# Shaping a minibinder, side chain by side chain

A methionine sits on a helix of our target, in a site that also takes in several strands and loops. The target is an S-adenosyl-L-methionine hydroxide adenosyltransferase C-terminal domain-containing protein from Planctomycetota, and its partner is a 63-residue minibinder. Every structure and binding outcome here comes from computational prediction, with nothing measured.

Target sequence: MPNRLSGKVVEVDAAGNLLTDITVASLSAVPRESTTRVVVDEHETFGLHPESHSQPSMTLVAIAETGQNLKIVLVDDSASAMLGVRVGALVEVHW

Starting binder: PPRVEVRRDGNRLFLKITVDLDPDDFRDFFDRDYRPELRRLGPFRALFQQFPDGSHIVVARFD

A model of the two together, with the target as the first chain:
């Protein structure tokens, strides 16, 4: 129960990134390591990464940059198009 | 030898492939050993993720 946060995709940007309503401030106590699981619809990614991450192309990444909301991206592609995820999709963070 | 678990959901195929490769080497391995056979099912795009246990997840989205 306590190690779970829920939200949803509220916007898909021009690059196809999934912008959520989960503030990064609300994740301040959540580990950034791969023990943290981010789920959007049925798709999982692990860890919370800065915008300056070095993840390889076509990798699904959860971006948690200070002062922003949690964002889910597919490196060098559209997360929305590839996953078939639209506004309203359920997002969960588990740790 | 890699273990492979396969699940289908609509136009997406989910592969969990257990092989001791880093993400860049896995992409080369996938392109060599799996992509040709999957392409026989039709055009697709693939995304990649590695689980904490080291296994690799591929989501292949077909047209």
């Amino acid at each position: 129960m306590p190690n779970r946060l829920s939200g949803k995709v509220v916007e898909v940007d021009a690059a196809g990134n999934l912008l959520t309503d989960i503030t990064v401030a609300s994740l301040s106590a959540v580990p950034r390591e791969s023990t943290t699981r981010v789920v959007v619809d049925e798709h999982e990614t692990f860890g919370l990464h800065p915008e300056s991450h070095s993840q390889p192309s076509m990798t699904l990444v959860a971006i948690a940059e200070t002062g922003q909301n949690l964002k889910i991206v597919l490196v060098d592609d559209s997360a929305s198009a590839m996953l078939g995820v639209r506004v309203g999709a359920l997002v969960e963070v588990h740790w | 030898p890699p273990r492979v678990e396969v699940r289908r959901d609509g136009n997406r195929l989910f592969l969990k492939i257990t092989v001791d490769l880093d993400p860049d080497d896995f992409r080369d391995f996938f392109d060599r050993d799996y992509r040709p056979e999957l392409r026989r099912l039709g055009p697709f795009r693939a995304l990649f993720q590695q689980f904490p246990d080291g296994s690799h997840i591929v989501v292949a989205r077909f047209d």

Each round applies one or more replacements to the working design, the best binder so far, and compares the two.

## Round 1: R27Q

Problem: Can glutamine stand in for Arg27 on the binder's helix?

Solution: R27Q ranks lower and is dropped. Arginine hydrogen-bonds to the target's Thr59 and Ser57 backbone, whereas the variant cannot be placed reliably. Glutamine may lack the necessary reach or charge.

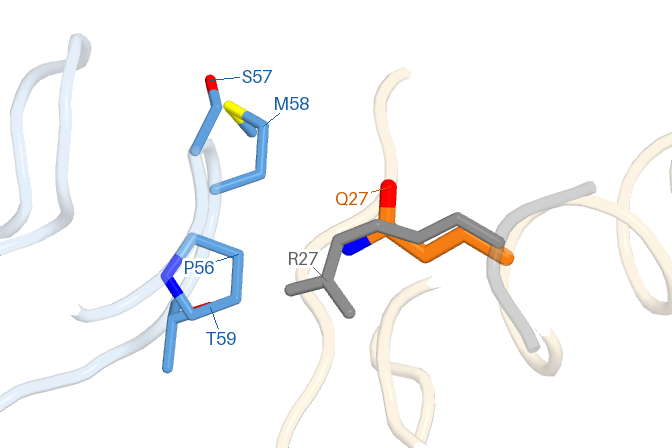
R27Q near target Pro56, Ser57, Met58 and Thr59, with the old side chain gray, the new one orange and target residues blue. The close-ups each come from a single predicted structure, whose polar contacts are dashed; the text counts only contacts that most of the models share.

## Round 2: F48I

Problem: What happens when Phe48, on the binder's third strand, becomes isoleucine?

Solution: The calculation disfavors F48I, so phenylalanine stays. Its backbone hydrogen-bonds to that of target Met58. Isoleucine could in principle do the same, but its complex is too uncertain to reveal what changes.

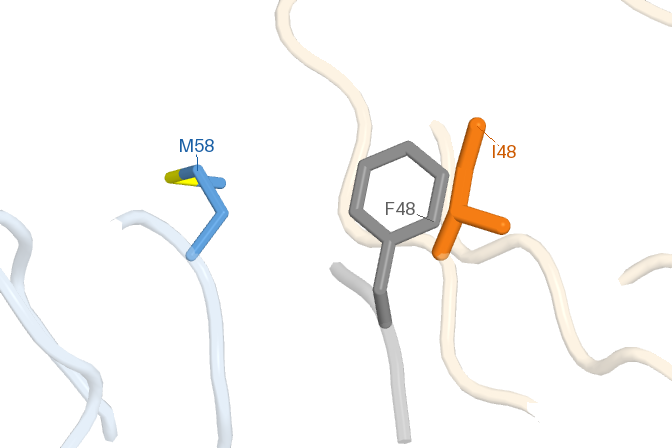
F48I beside target Met58.

## Round 3: D9R and D24Y

Problem: How does the binder fare with arginine for Asp9 on its first strand and tyrosine for Asp24 on its helix?

Solution: The pair ranks far higher and becomes the working design. Asp9 puts a negative charge near target Glu42, while Arg9 rests against it and forms a salt bridge. Asp24 only grazes target Pro56, while Tyr24 lies against that ring and hydrogen-bonds to the target's Ser54 backbone.

Binder Pro23 also meets Pro56, and binder Phe48 gains packing with target Met58 and a backbone bond to target Leu60. Both replacements make chemical sense, but their contributions cannot be separated.

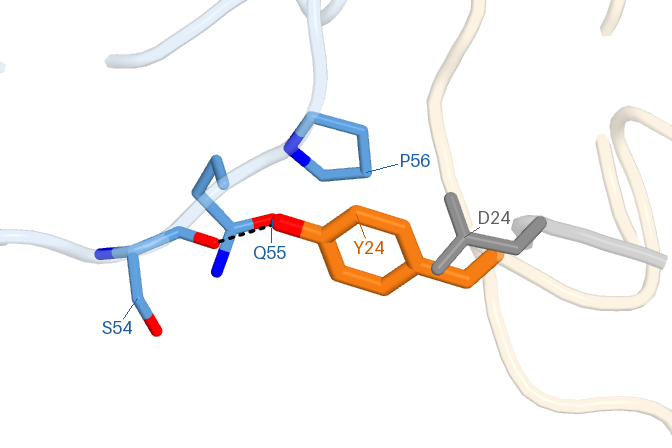
D24Y with target Ser54, Gln55 and Pro56.

## Round 4: R27T

Problem: Does threonine suit the helix position held by binder Arg27?

Solution: By the model, R27T is far less likely to bind. Arg27, which stays, leans on target Pro56 and hydrogen-bonds to target Thr59. The variant has no dependable placement, perhaps because threonine is too short to span these partners.

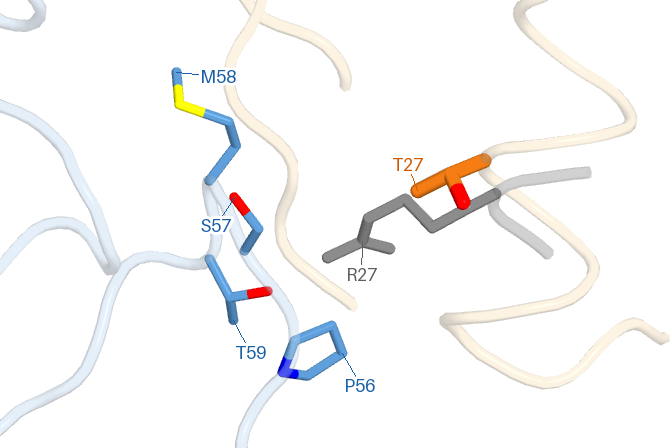
R27T facing target Pro56 through Thr59.

## Round 5: V59I

Problem: What does an extra carbon do at Val59, on the binder's fourth strand?

Solution: V59I ranks far lower and is discarded. Valine sits against target His43, but isoleucine only brushes His43 and Met82. Binder Gln49 also loses its bond to the target's Leu60 backbone, suggesting that the added bulk disturbs the local fit.

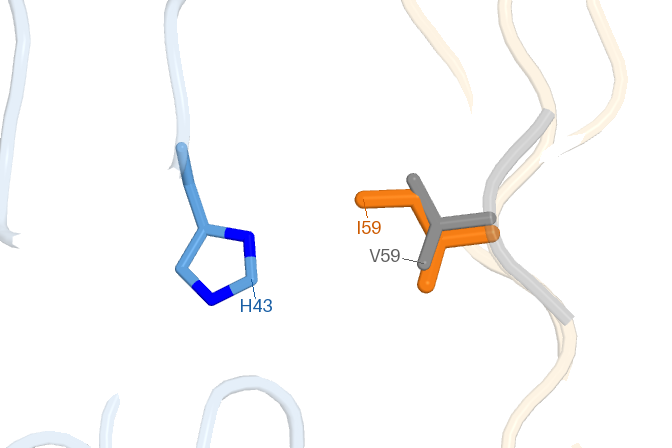
V59I next to target His43.

## Round 6: Y24T and P52L

Problem: What if the binder's helix residue Tyr24 becomes threonine and its loop residue Pro52 becomes leucine?

Solution: The calculation strongly disfavors the pair, and neither is kept. Tyr24 engages target Ser54 and Pro56, while Pro52 nestles against target Ser34 and Phe46. No trustworthy complex emerges without them. Lost aromatic surface, a looser loop or both could be responsible.

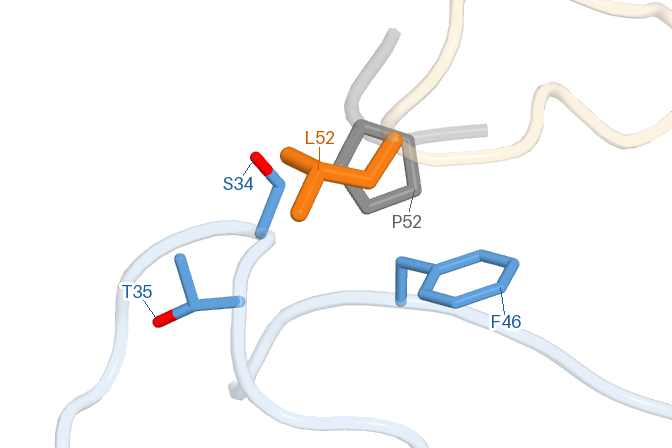
P52L near target Ser34, Thr35 and Phe46.

## Round 7: Q49N

Problem: How does shortening Gln49 to asparagine, on the binder's third strand, play out?

Solution: Q49N ranks higher and joins the working design. Both amides touch and hydrogen-bond to target Thr45, but the backbone partner switches from target Leu60 to Glu44. The shorter reach may suit this spot, even though binder Arg9 loses its packing against target Glu42.

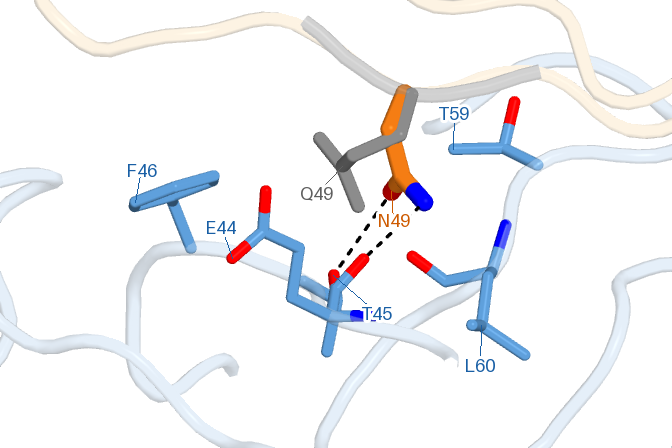
Q49N among target Glu44, Thr45, Phe46, Thr59 and Leu60.

## Round 8: F14Y

Problem: Is a hydroxyl welcome on Phe14, in the binder's second strand?

Solution: F14Y is strongly disfavored by the calculation and set aside. Phenylalanine lies against target Glu42 and His43, which tyrosine merely skims. The hydroxyl may need room or a polar partner, shifting the ring.

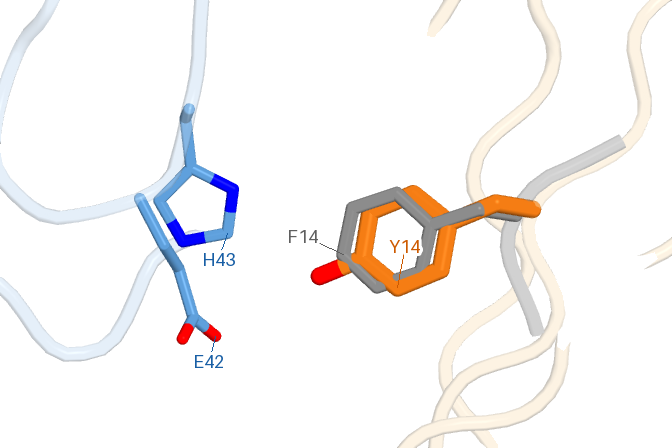
F14Y with target Glu42 and His43.

## Round 9: L47R

Problem: Can arginine take over from Leu47 on the binder's third strand?

Solution: L47R ranks much lower, so leucine remains. Leu47 contacts target Met82 in a hydrophobic patch, and the variant finds no convincing position. Burying a charge there is probably costly.

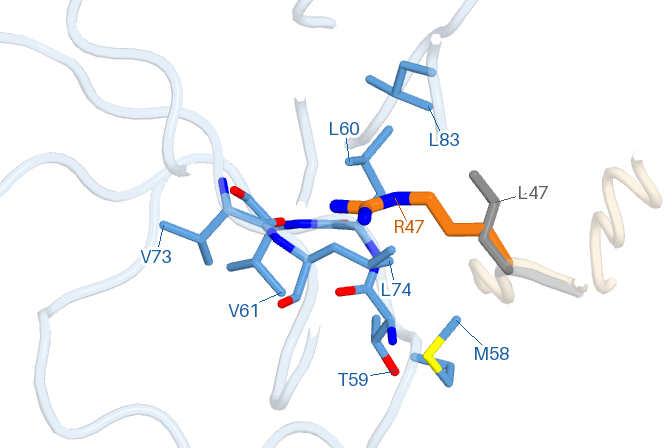
L47R overlaid on the working design's pose, near target Met58, Leu60, Leu74 and Leu83.

## Round 10: F14Y and P23W

Problem: What does F14Y do alongside tryptophan in place of Pro23 on the binder's helix?

Solution: This combination is much less likely to bind, by the model, and is dropped. Tyr14 touches and hydrogen-bonds to target His43 but lacks phenylalanine's contact with Glu42. Trp23, like proline, meets target Pro56.

Despite gains elsewhere, including a salt bridge from binder Arg7 to target Glu42, binder Tyr24 and Arg27 both come off Pro56, and Tyr24 loses its bond to target Ser54. Tryptophan may crowd its neighbors, though F14Y is already disfavored alone.

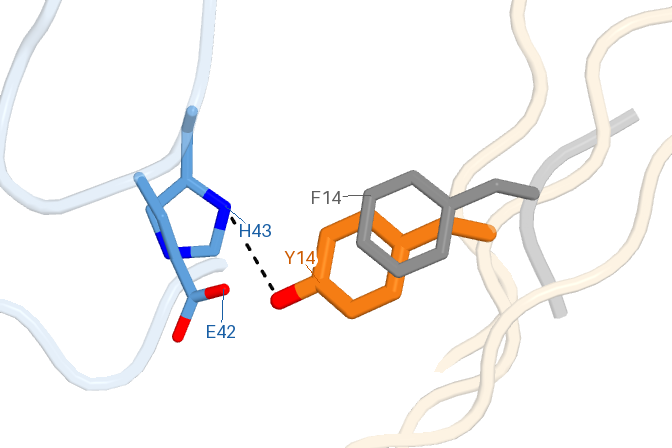
F14Y beside target Glu42 and His43.

## Round 11: L47V

Problem: Would the smaller valine serve in place of binder Leu47?

Solution: L47V ranks far lower and is not kept. Valine touches target Leu74 and Leu83 as well as Met82, but binder Arg12 and Arg61 lose contacts with Met82, and binder Phe14 leaves target His43. Seating a shorter side chain may pull the surrounding interface out of position.

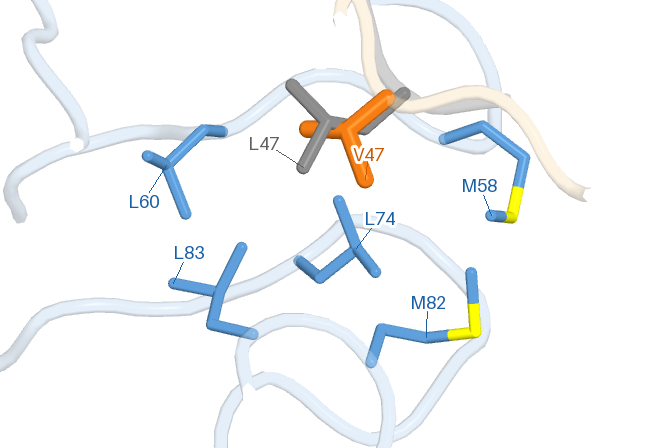
L47V among target Met58, Leu60, Leu74, Met82 and Leu83.

## Round 12: R27Y and P52E

Problem: What follows from tyrosine at binder Arg27 together with glutamate at binder Pro52?

Solution: The calculation heavily disfavors the pair, leaving the working design unchanged. Arg27 engages target Pro56, Ser57 and Thr59, and Pro52 meets target Ser34 and Phe46. The variant's placement is unresolved, and neither replacement can be singled out.

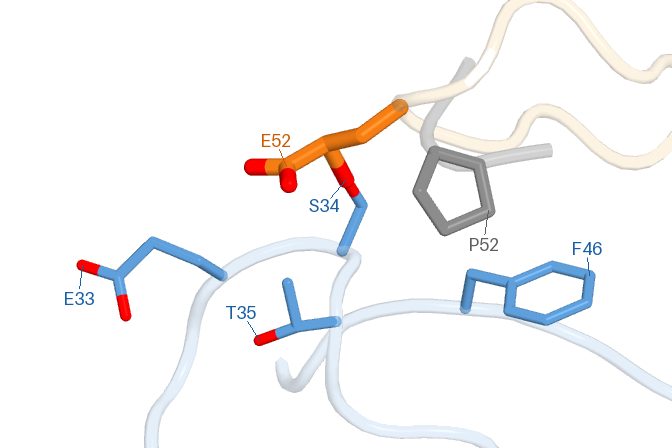
P52E near target Glu33, Ser34, Thr35 and Phe46.

## Round 13: L47F

Problem: How does an aromatic ring compare with binder Leu47?

Solution: L47F ranks about the same, and leucine is retained. Phenylalanine reaches beyond target Met82 to His43, Met58, Leu60, Leu74 and Leu83. The patch apparently accepts a larger hydrophobic group, but the wider contact brings no predicted advantage.

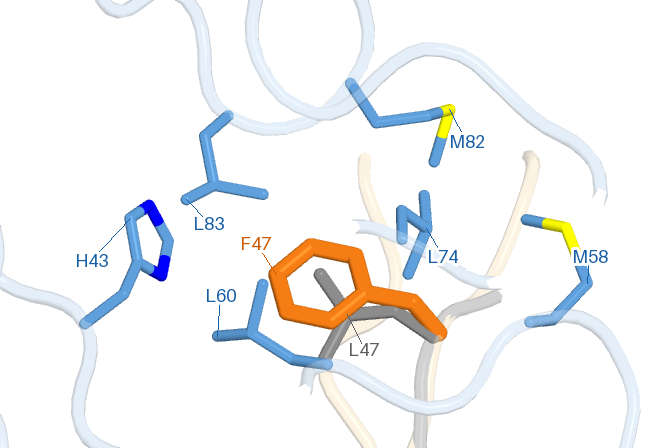
L47F with target His43, Met58, Leu60, Leu74, Met82 and Leu83.

## Round 14: R12V

Problem: What if Arg12, on the binder's second strand, becomes valine?

Solution: The model finds R12V far less likely to bind, so arginine stays. Arg12 hydrogen-bonds to the backbone of target Met82 and Leu83. Valine's side chain cannot donate such bonds and makes no lasting target contact. Binder Arg61 also slips off Met82.

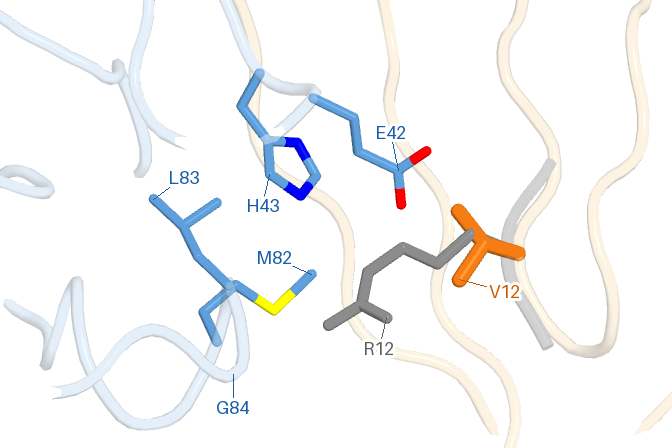
R12V near target Glu42, His43, Met82, Leu83 and Gly84.

## Round 15: F51D

Problem: Can aspartate replace Phe51 on the binder's third strand?

Solution: F51D is favored by the calculation and enters the working design. Both side chains rest against target Phe46, and binder Asn49 loses its hold on target Thr45. These contacts do not explain the gain.

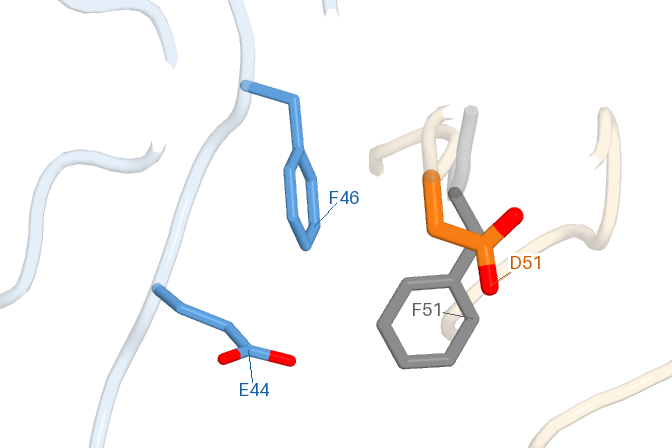
F51D beside target Glu44 and Phe46.

## Round 16: V6I

Problem: What does isoleucine do in place of Val6 on the binder's first strand?

Solution: V6I ranks roughly level and is not adopted. Neither residue touches the target consistently, which may explain the indifference, although binder Arg27 gains a bond to the target's Ser57 backbone.

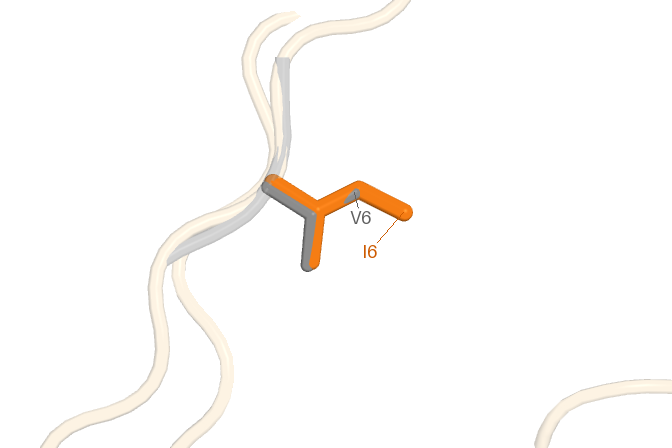
V6I, with no target residue close enough to draw.

## Round 17: F48H

Problem: Can histidine's ring do the job of binder Phe48?

Solution: F48H ranks far lower and is rejected. Histidine keeps the backbone bond to target Met58 but loses the packing against it and the backbone bond to target Leu60. Binder Pro23, Tyr24 and Arg45 also lose contacts, though Arg27 and Asn49 gain hydrogen bonds. Together with F48I, this suggests that a large nonpolar ring helps seat the strand.

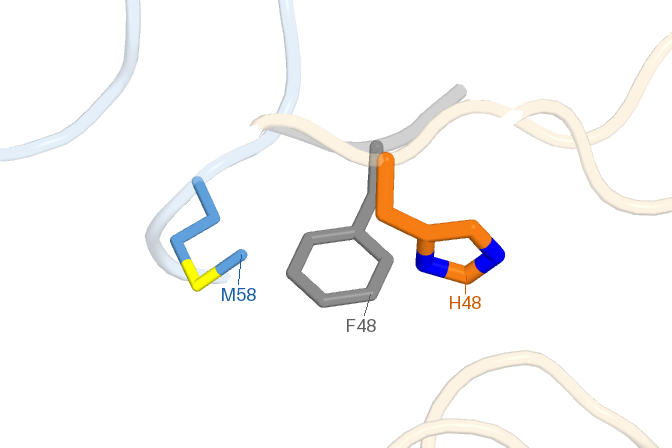
F48H next to target Met58.

## What this target wants

The best design carries D9R, D24Y, Q49N and F51D. It ranks far higher than the start and has a confidently predicted interface.

Final binder: PPRVEVRRRGNRLFLKITVDLDPYDFRDFFDRDYRPELRRLGPFRALFNQDPDGSHIVVARFD

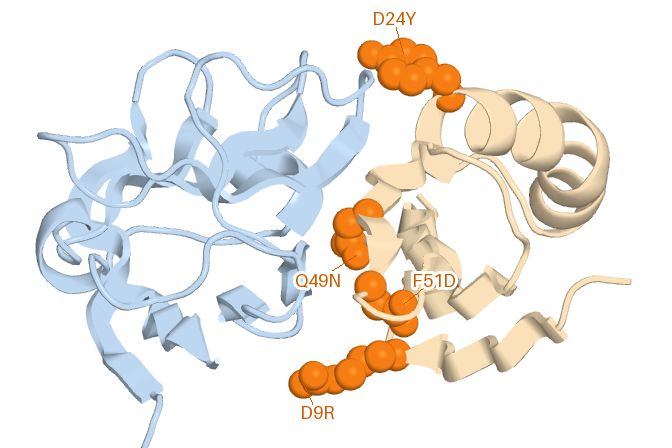
The final complex, with the target pale blue, the binder pale orange and side chains that differ from the start as orange spheres.

The predictions favor a binder strand that pairs with the backbone of target Met58 and Leu60, with phenylalanine at binder position 48 and leucine or phenylalanine at 47, facing target Met82. Further along, they prefer Asn49 bonding to the target's Glu44 backbone and Asp51 beside target Phe46, which binder Pro52 also touches.

Around that strand, they favor long hydrogen-bond donors: Arg12 for the backbone of target Met82 and Leu83, and Arg27 for target Thr59. Arg9 opposite target Glu42 and Tyr24 against target Pro56 are favored as a pair. Binder Arg45 forms a salt bridge with target Asp77 and binder Arg61 bonds to the target's Ala81 backbone, though neither is varied here.

On the binder, the model argues against shorter side chains at 12 and 27, arginine or valine at 47, and isoleucine or histidine at 48. Near target His43, it favors leaving binder Phe14 and Val59 as they are, since even an added hydroxyl or carbon carries a large predicted cost.